# Fitting a nanobody to a retron-type RNA-directed DNA polymerase

This site poses a mixed chemical problem: nonpolar side chains on helices lie beside loops bearing aromatic rings, charges and backbone groups. A binder has to cover greasy surface without stranding polar atoms. The target is a retron-type RNA-directed DNA polymerase from Gammaproteobacteria, possibly just one domain, and the binder is a 120-residue nanobody.

Target sequence: MNTQTPTGDDVTQRRDSKPAFSDNLFERVLQRDNILKAWQRVRANKGAAGIDGMTIDEFSAWAKSGHWKRVTTELVTGQYQPSPVRRVEIDKPDGGTRQLGIPTIVDRVIQQAIAQVLTPIFDPDFSDNSFA

Starting nanobody: QVQLQESGGGLVQAGGSLRLSCAASGSIFLPLAMGWYRQAPGKEREQVAGIKNDGTTKYADSVKGRFTISRDNDTVYLQMNSLKPEDTAVYYCAAKVILRGNIGELYSYWGQGTQVTVSS

All structures and outcomes here come from computed models of the complex, not from measurement. Numbering is sequential along each chain rather than by an antibody scheme. Substitutions are always in the nanobody, and the residues they contact are the target's. Each mutant is built on and compared with the incumbent, the best design so far.

## 1. G35H

G35, in CDR1, only grazes target F126. The mutant comes out level in the prediction and is not kept. Histidine packs on F126, but nanobody Y37 stops doing so, suggesting that one contact simply replaces another.

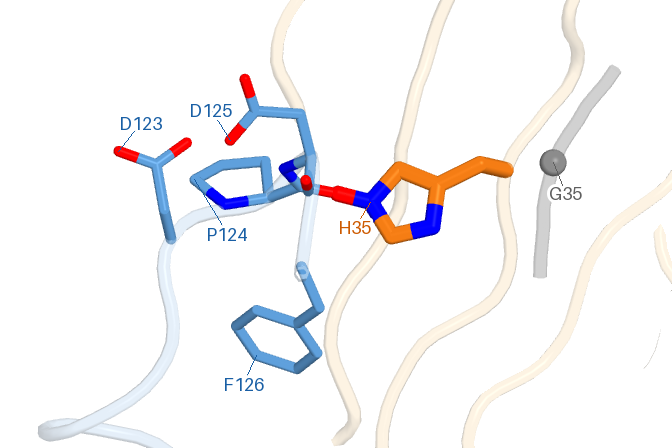
G35H near target D125 and F126, with the old side chain gray, the new one orange and target residues blue. In every panel, a dashed line is a polar contact in that particular model; the text goes by what most predictions agree on, which may be fewer bonds.

## 2. G104D

G104, in CDR3, shares a backbone hydrogen bond with target A20. The prediction shows a tie, so glycine stays. Aspartate lies against F26 and loses that bond, apparently an even trade.

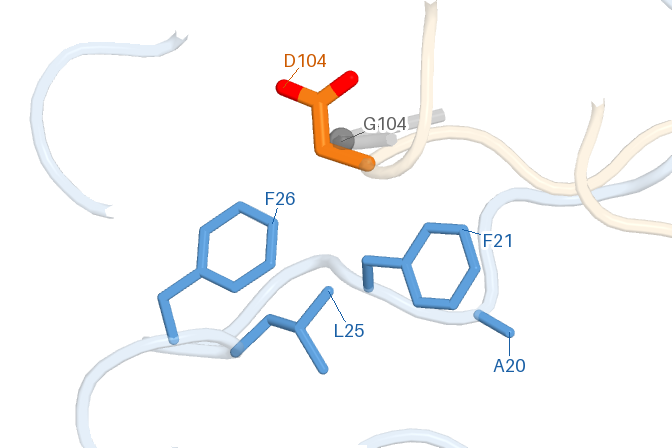
G104D with target A20, F21, L25 and F26.

## 3. A33T and Y107F

A33 in CDR1 rests on target F126, and Y107 in CDR3 on S17. The pair makes little predicted difference and is dropped. Threonine retains the F126 contact while phenylalanine moves to R15, so these modest changes seem tolerated together.

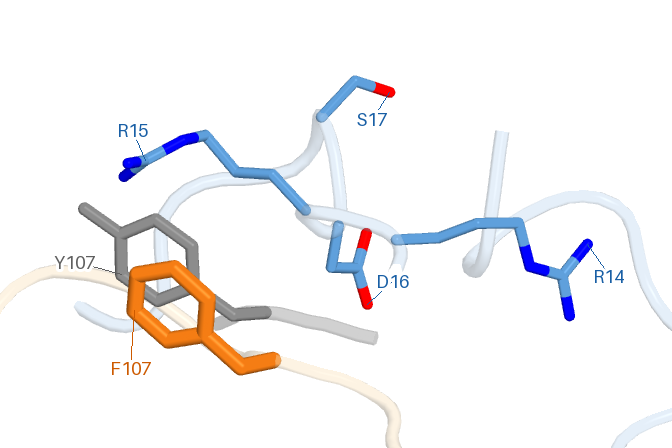
Y107F with target R15, D16 and S17.

## 4. S108Q

S108, in CDR3, hydrogen-bonds to target D16 through both backbone and side chain, and touches F131. This mutant comes out ahead in the prediction and becomes the incumbent. Glutamine keeps the backbone bond to D16, packs on F126 and hydrogen-bonds to that residue's backbone. Its longer reach probably helps secure this loop, where nanobody K96 also gains a bond to the D125 backbone.

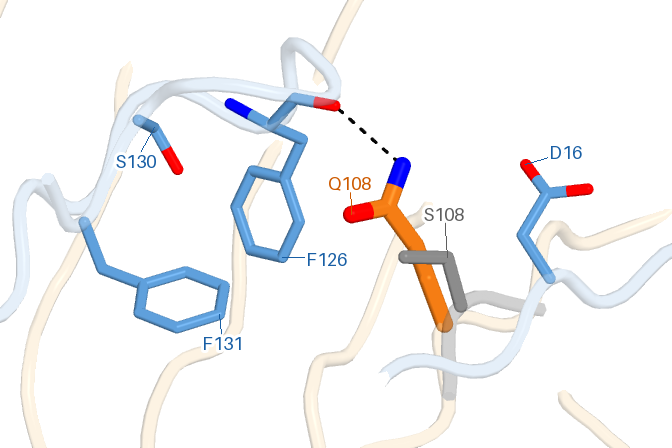
S108Q with target D16, F126, S130 and F131.

## 5. K96Y and I103L

In CDR3, K96 lies against target F122 and F126 and hydrogen-bonds to S130 and the D125 backbone, while I103 touches L75 and Y80. The mutant falls far behind in the prediction. The binder shifts, placing tyrosine on F122 and P124 and leucine on F26 and I114. Losing lysine's hydrogen bonds may matter in this setting, but the substitutions cannot be separated.

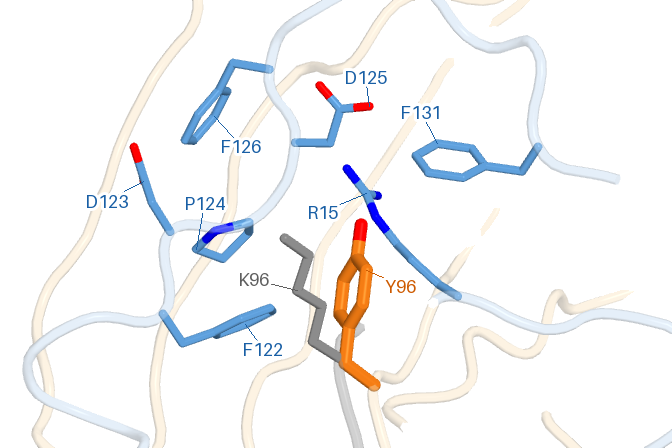
K96Y with target F122, P124, D125 and F126.

## 6. K52N and N53L

In CDR2, K52 hydrogen-bonds to the backbone of target T119 and F122 and packs against both and P124. N53 hydrogen-bonds to T119. The prediction puts this pair well behind, with no reliable binding arrangement. Asparagine may be too short to replace lysine, and leucine's side chain cannot hydrogen-bond.

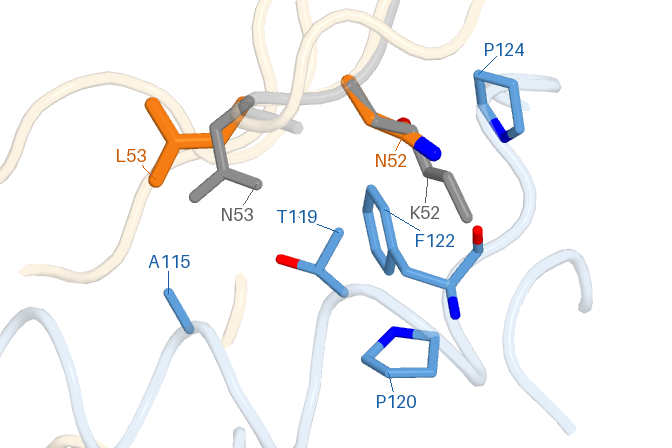
K52N and N53L, overlaid on the earlier pose, with target T119, F122 and P124.

## 7. L30I

L30, in CDR1, sits against Q111, I114 and A115 on a target helix. Isoleucine comes out behind in the prediction. It retains Q111 and I114 but loses A115, and the salt bridge from nanobody D72 to target R98 disappears. Branching nearer the backbone probably fits this helix less well.

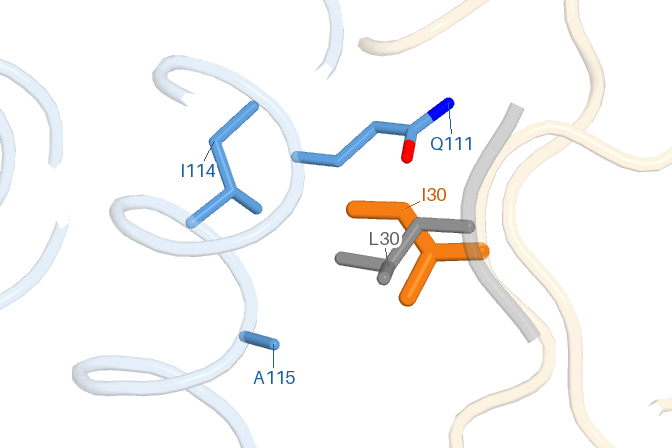
L30I with target Q111, I114 and A115.

## 8. L32P and L106Y

L32 in CDR1 contacts target L118 and F122. L106 in CDR3 touches A20, F122 and F131 and shares a backbone hydrogen bond with K18. The mutant trails badly in the prediction, and its placement is uncertain. Proline could distort CDR1, or tyrosine could crowd the space near F122.

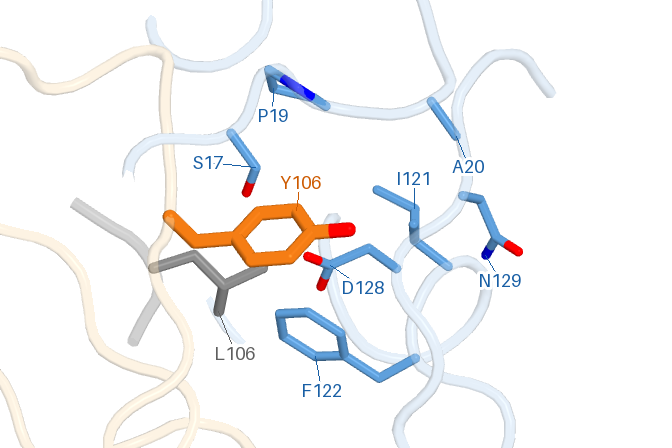
L106Y with target S17, P19, A20 and F122.

## 9. G104I

This substitution replaces the glycine whose backbone bonds to target A20. It lands far behind in the prediction, without a dependable pose. Since aspartate was tolerated earlier, glycine is not essential; isoleucine's branched bulk is the likelier problem.

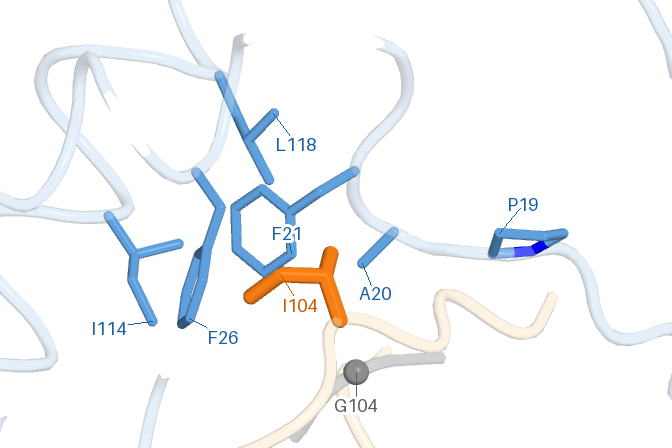
G104I, overlaid on the earlier pose, with target A20, F21 and F26.

## 10. L32I, K96Y and I103L

L32 packs on target L118 and F122, K96 engages F122, D125, F126 and S130, and I103 touches L75 and Y80. Together the substitutions come out far behind in the prediction. No convincing complex emerges, so adding L32I fails to rescue the pair from mutant 5.

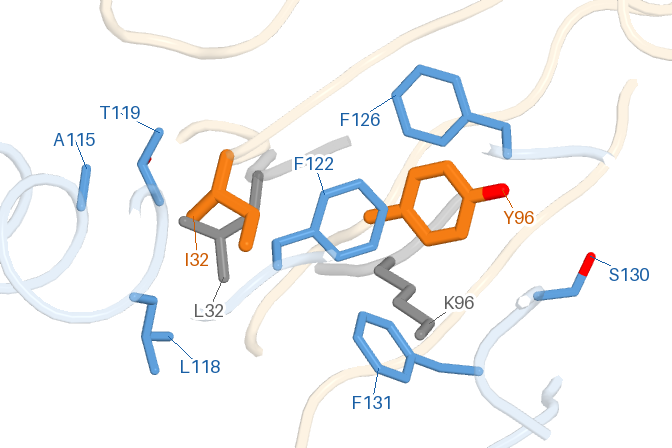
K96Y and L32I with target L118, F122, F126 and S130.

## 11. F29Y, L32F and R100K

F29, in CDR1, nestles among target P82, D107, I110 and Q111, with a backbone hydrogen bond to Q111. L32 covers L118 and F122, while R100 in CDR3 touches P82 and bonds to the S83 backbone. The prediction leaves this mutant a long way behind, with no settled pose. Extra bulk in CDR1 or loss of arginine's reach could be responsible.

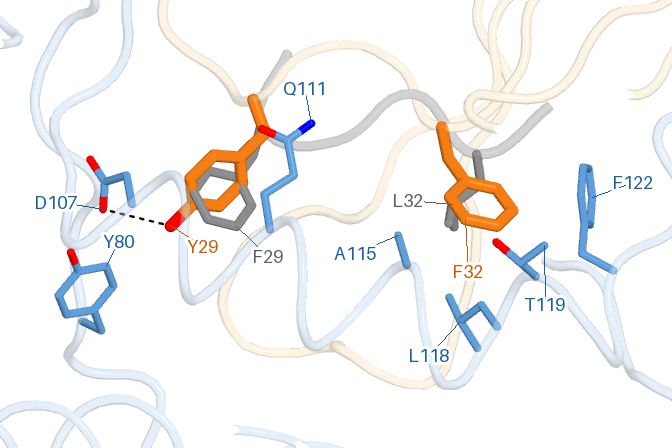
F29Y and L32F with target D107, Q111, L118 and F122.

## 12. P31V and I103L

P31, in CDR1, has no lasting target contact, and I103 rests on L75 and Y80. The pair comes out ahead in the prediction, and both substitutions carry forward. Leucine now packs on P82, while valine makes no consistent contact. Removing proline may let CDR1 relax, or leucine may fit better, but neither is tested alone.

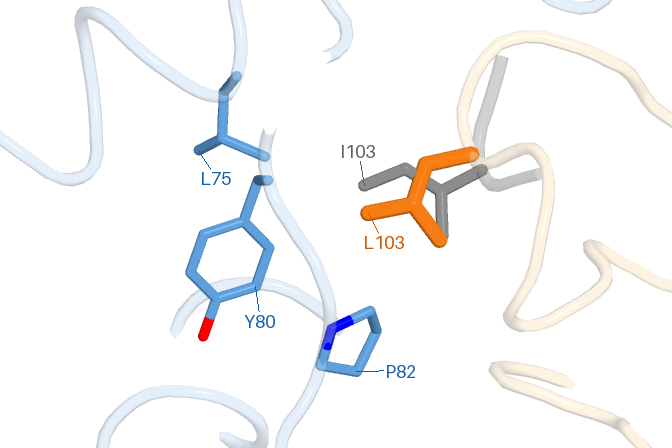
I103L with target L75, Y80 and P82.

## 13. L32I

L32 now touches target A115, L118 and F122. The mutant runs even with the incumbent in the prediction and is set aside. Isoleucine keeps only L118, but nanobody I98 also settles onto L118, perhaps compensating.

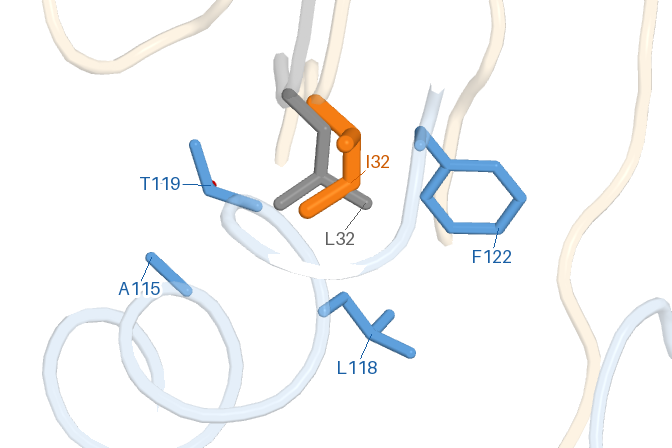
L32I with target A115, L118 and F122.

## 14. L32I, K96Y and Y107R

L32 contacts target A115, L118 and F122, K96 now touches just F122, and Y107 lies along R15 and S17. This combination moves ahead in the prediction and becomes the incumbent. The binder shifts, with I32 on L118 and F122, Y96 on F122 and R107 on S17. Nanobody A33 also reaches F122, and L106 reaches F21.

L32I alone was neutral, so the gain presumably requires at least one other substitution. K96Y may cost less than in mutants 5 and 10 because this incumbent's lysine had already lost its hydrogen bonds.

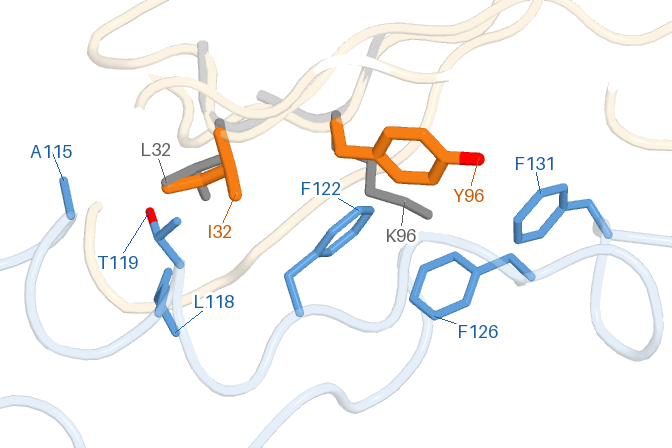
L32I and K96Y with target L118, F122 and F126.

## 15. L30P and N102R

L30 packs on target Q111, I114 and A115, whereas N102 in CDR3 has no regular partner. The mutant drops far behind in the prediction and finds no trustworthy pose. Proline's poor match to leucine's shape is a plausible cause, though arginine may contribute.

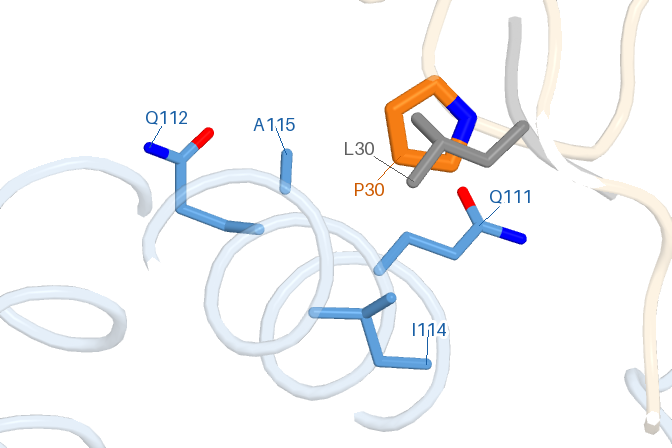
L30P with target Q111, I114 and A115.

## 16. F29A

F29 fills the space among target P82, D107, I110 and Q111. Alanine comes out far behind in the prediction. It merely brushes Q111, the binder shifts, and nanobody L30 loses Q111. This lone substitution suggests that the ring anchors CDR1.

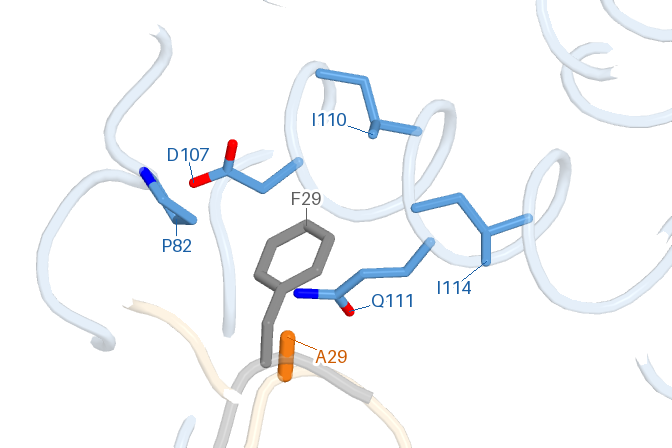
F29A with target P82, D107, I110 and Q111.

## 17. I32D, G101R and L103A

I32 covers target L118 and F122, G101 in CDR3 has no stable contact, and L103 touches F26, Y80 and P82. The prediction places the trio far behind and cannot position it reliably. Putting a charge against nonpolar surface and trimming leucine could both hurt, while arginine's role is unknown.

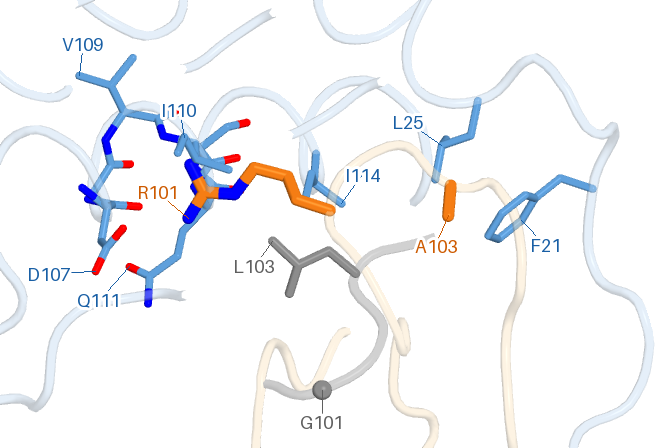
L103A and G101R, overlaid on the earlier pose, with target F21, L25, I110 and I114.

## 18. L30D and Y109F

L30 lies on target Q111, I114 and A115, and Y109 in CDR3 barely reaches R15. This mutant finishes far behind in the prediction, lacking a credible pose. A carboxylate against the nonpolar helix face seems the likelier culprit, although Y109F is not tested separately.

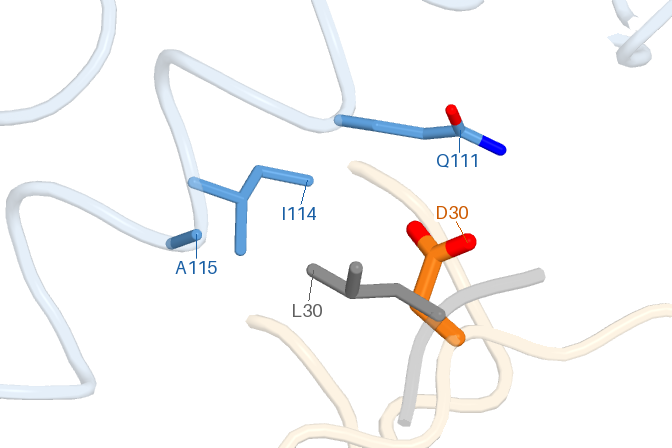
L30D, overlaid on the earlier pose, with target Q111, I114 and A115.

## The resulting design

The best design is mutant 14, which carries P31V, L32I, K96Y, I103L, Y107R and S108Q. It comes out far ahead of the start in the prediction, with a confidently modelled interface.

Final nanobody: QVQLQESGGGLVQAGGSLRLSCAASGSIFLVIAMGWYRQAPGKEREQVAGIKNDGTTKYADSVKGRFTISRDNDTVYLQMNSLKPEDTAVYYCAAYVILRGNLGELRQYWGQGTQVTVSS

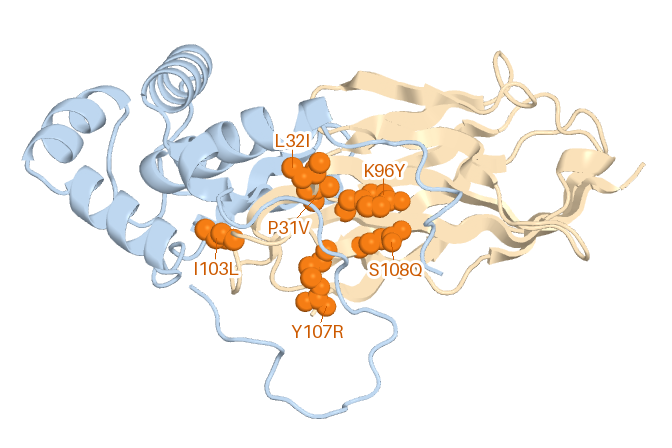
The final complex, with the target pale blue, the nanobody pale orange and side chains that differ from the start as orange spheres.

## What this target wants

The predictions favor nonpolar CDR1 side chains along the target helix: phenylalanine at nanobody position 29, leucine at 30, and leucine or isoleucine at 32. In the final model, nanobody I32, A33, Y96 and L106 gather around target F122, while L103 covers target F26, Y80 and P82. Tyrosine at 96 is favored only in one of the combinations tried.

Polar contacts flank this core. Nanobody K52 bonds to the target backbone at T119 and F122, and R100 to that of S83. Nanobody K58 and D72 form salt bridges with target D125 and R98, respectively. Glutamine at 108 is favored when introduced, though its contacts do not persist in the final model.

The predictions argue most directly against alanine at nanobody position 29 and isoleucine at 30 or 104. Combined substitutions also suggest avoiding proline or aspartate at 30 and 32, and replacing K52 and N53 together. Outcomes here appear to depend on context, so a substitution from a losing combination can merit another test when its neighbors change.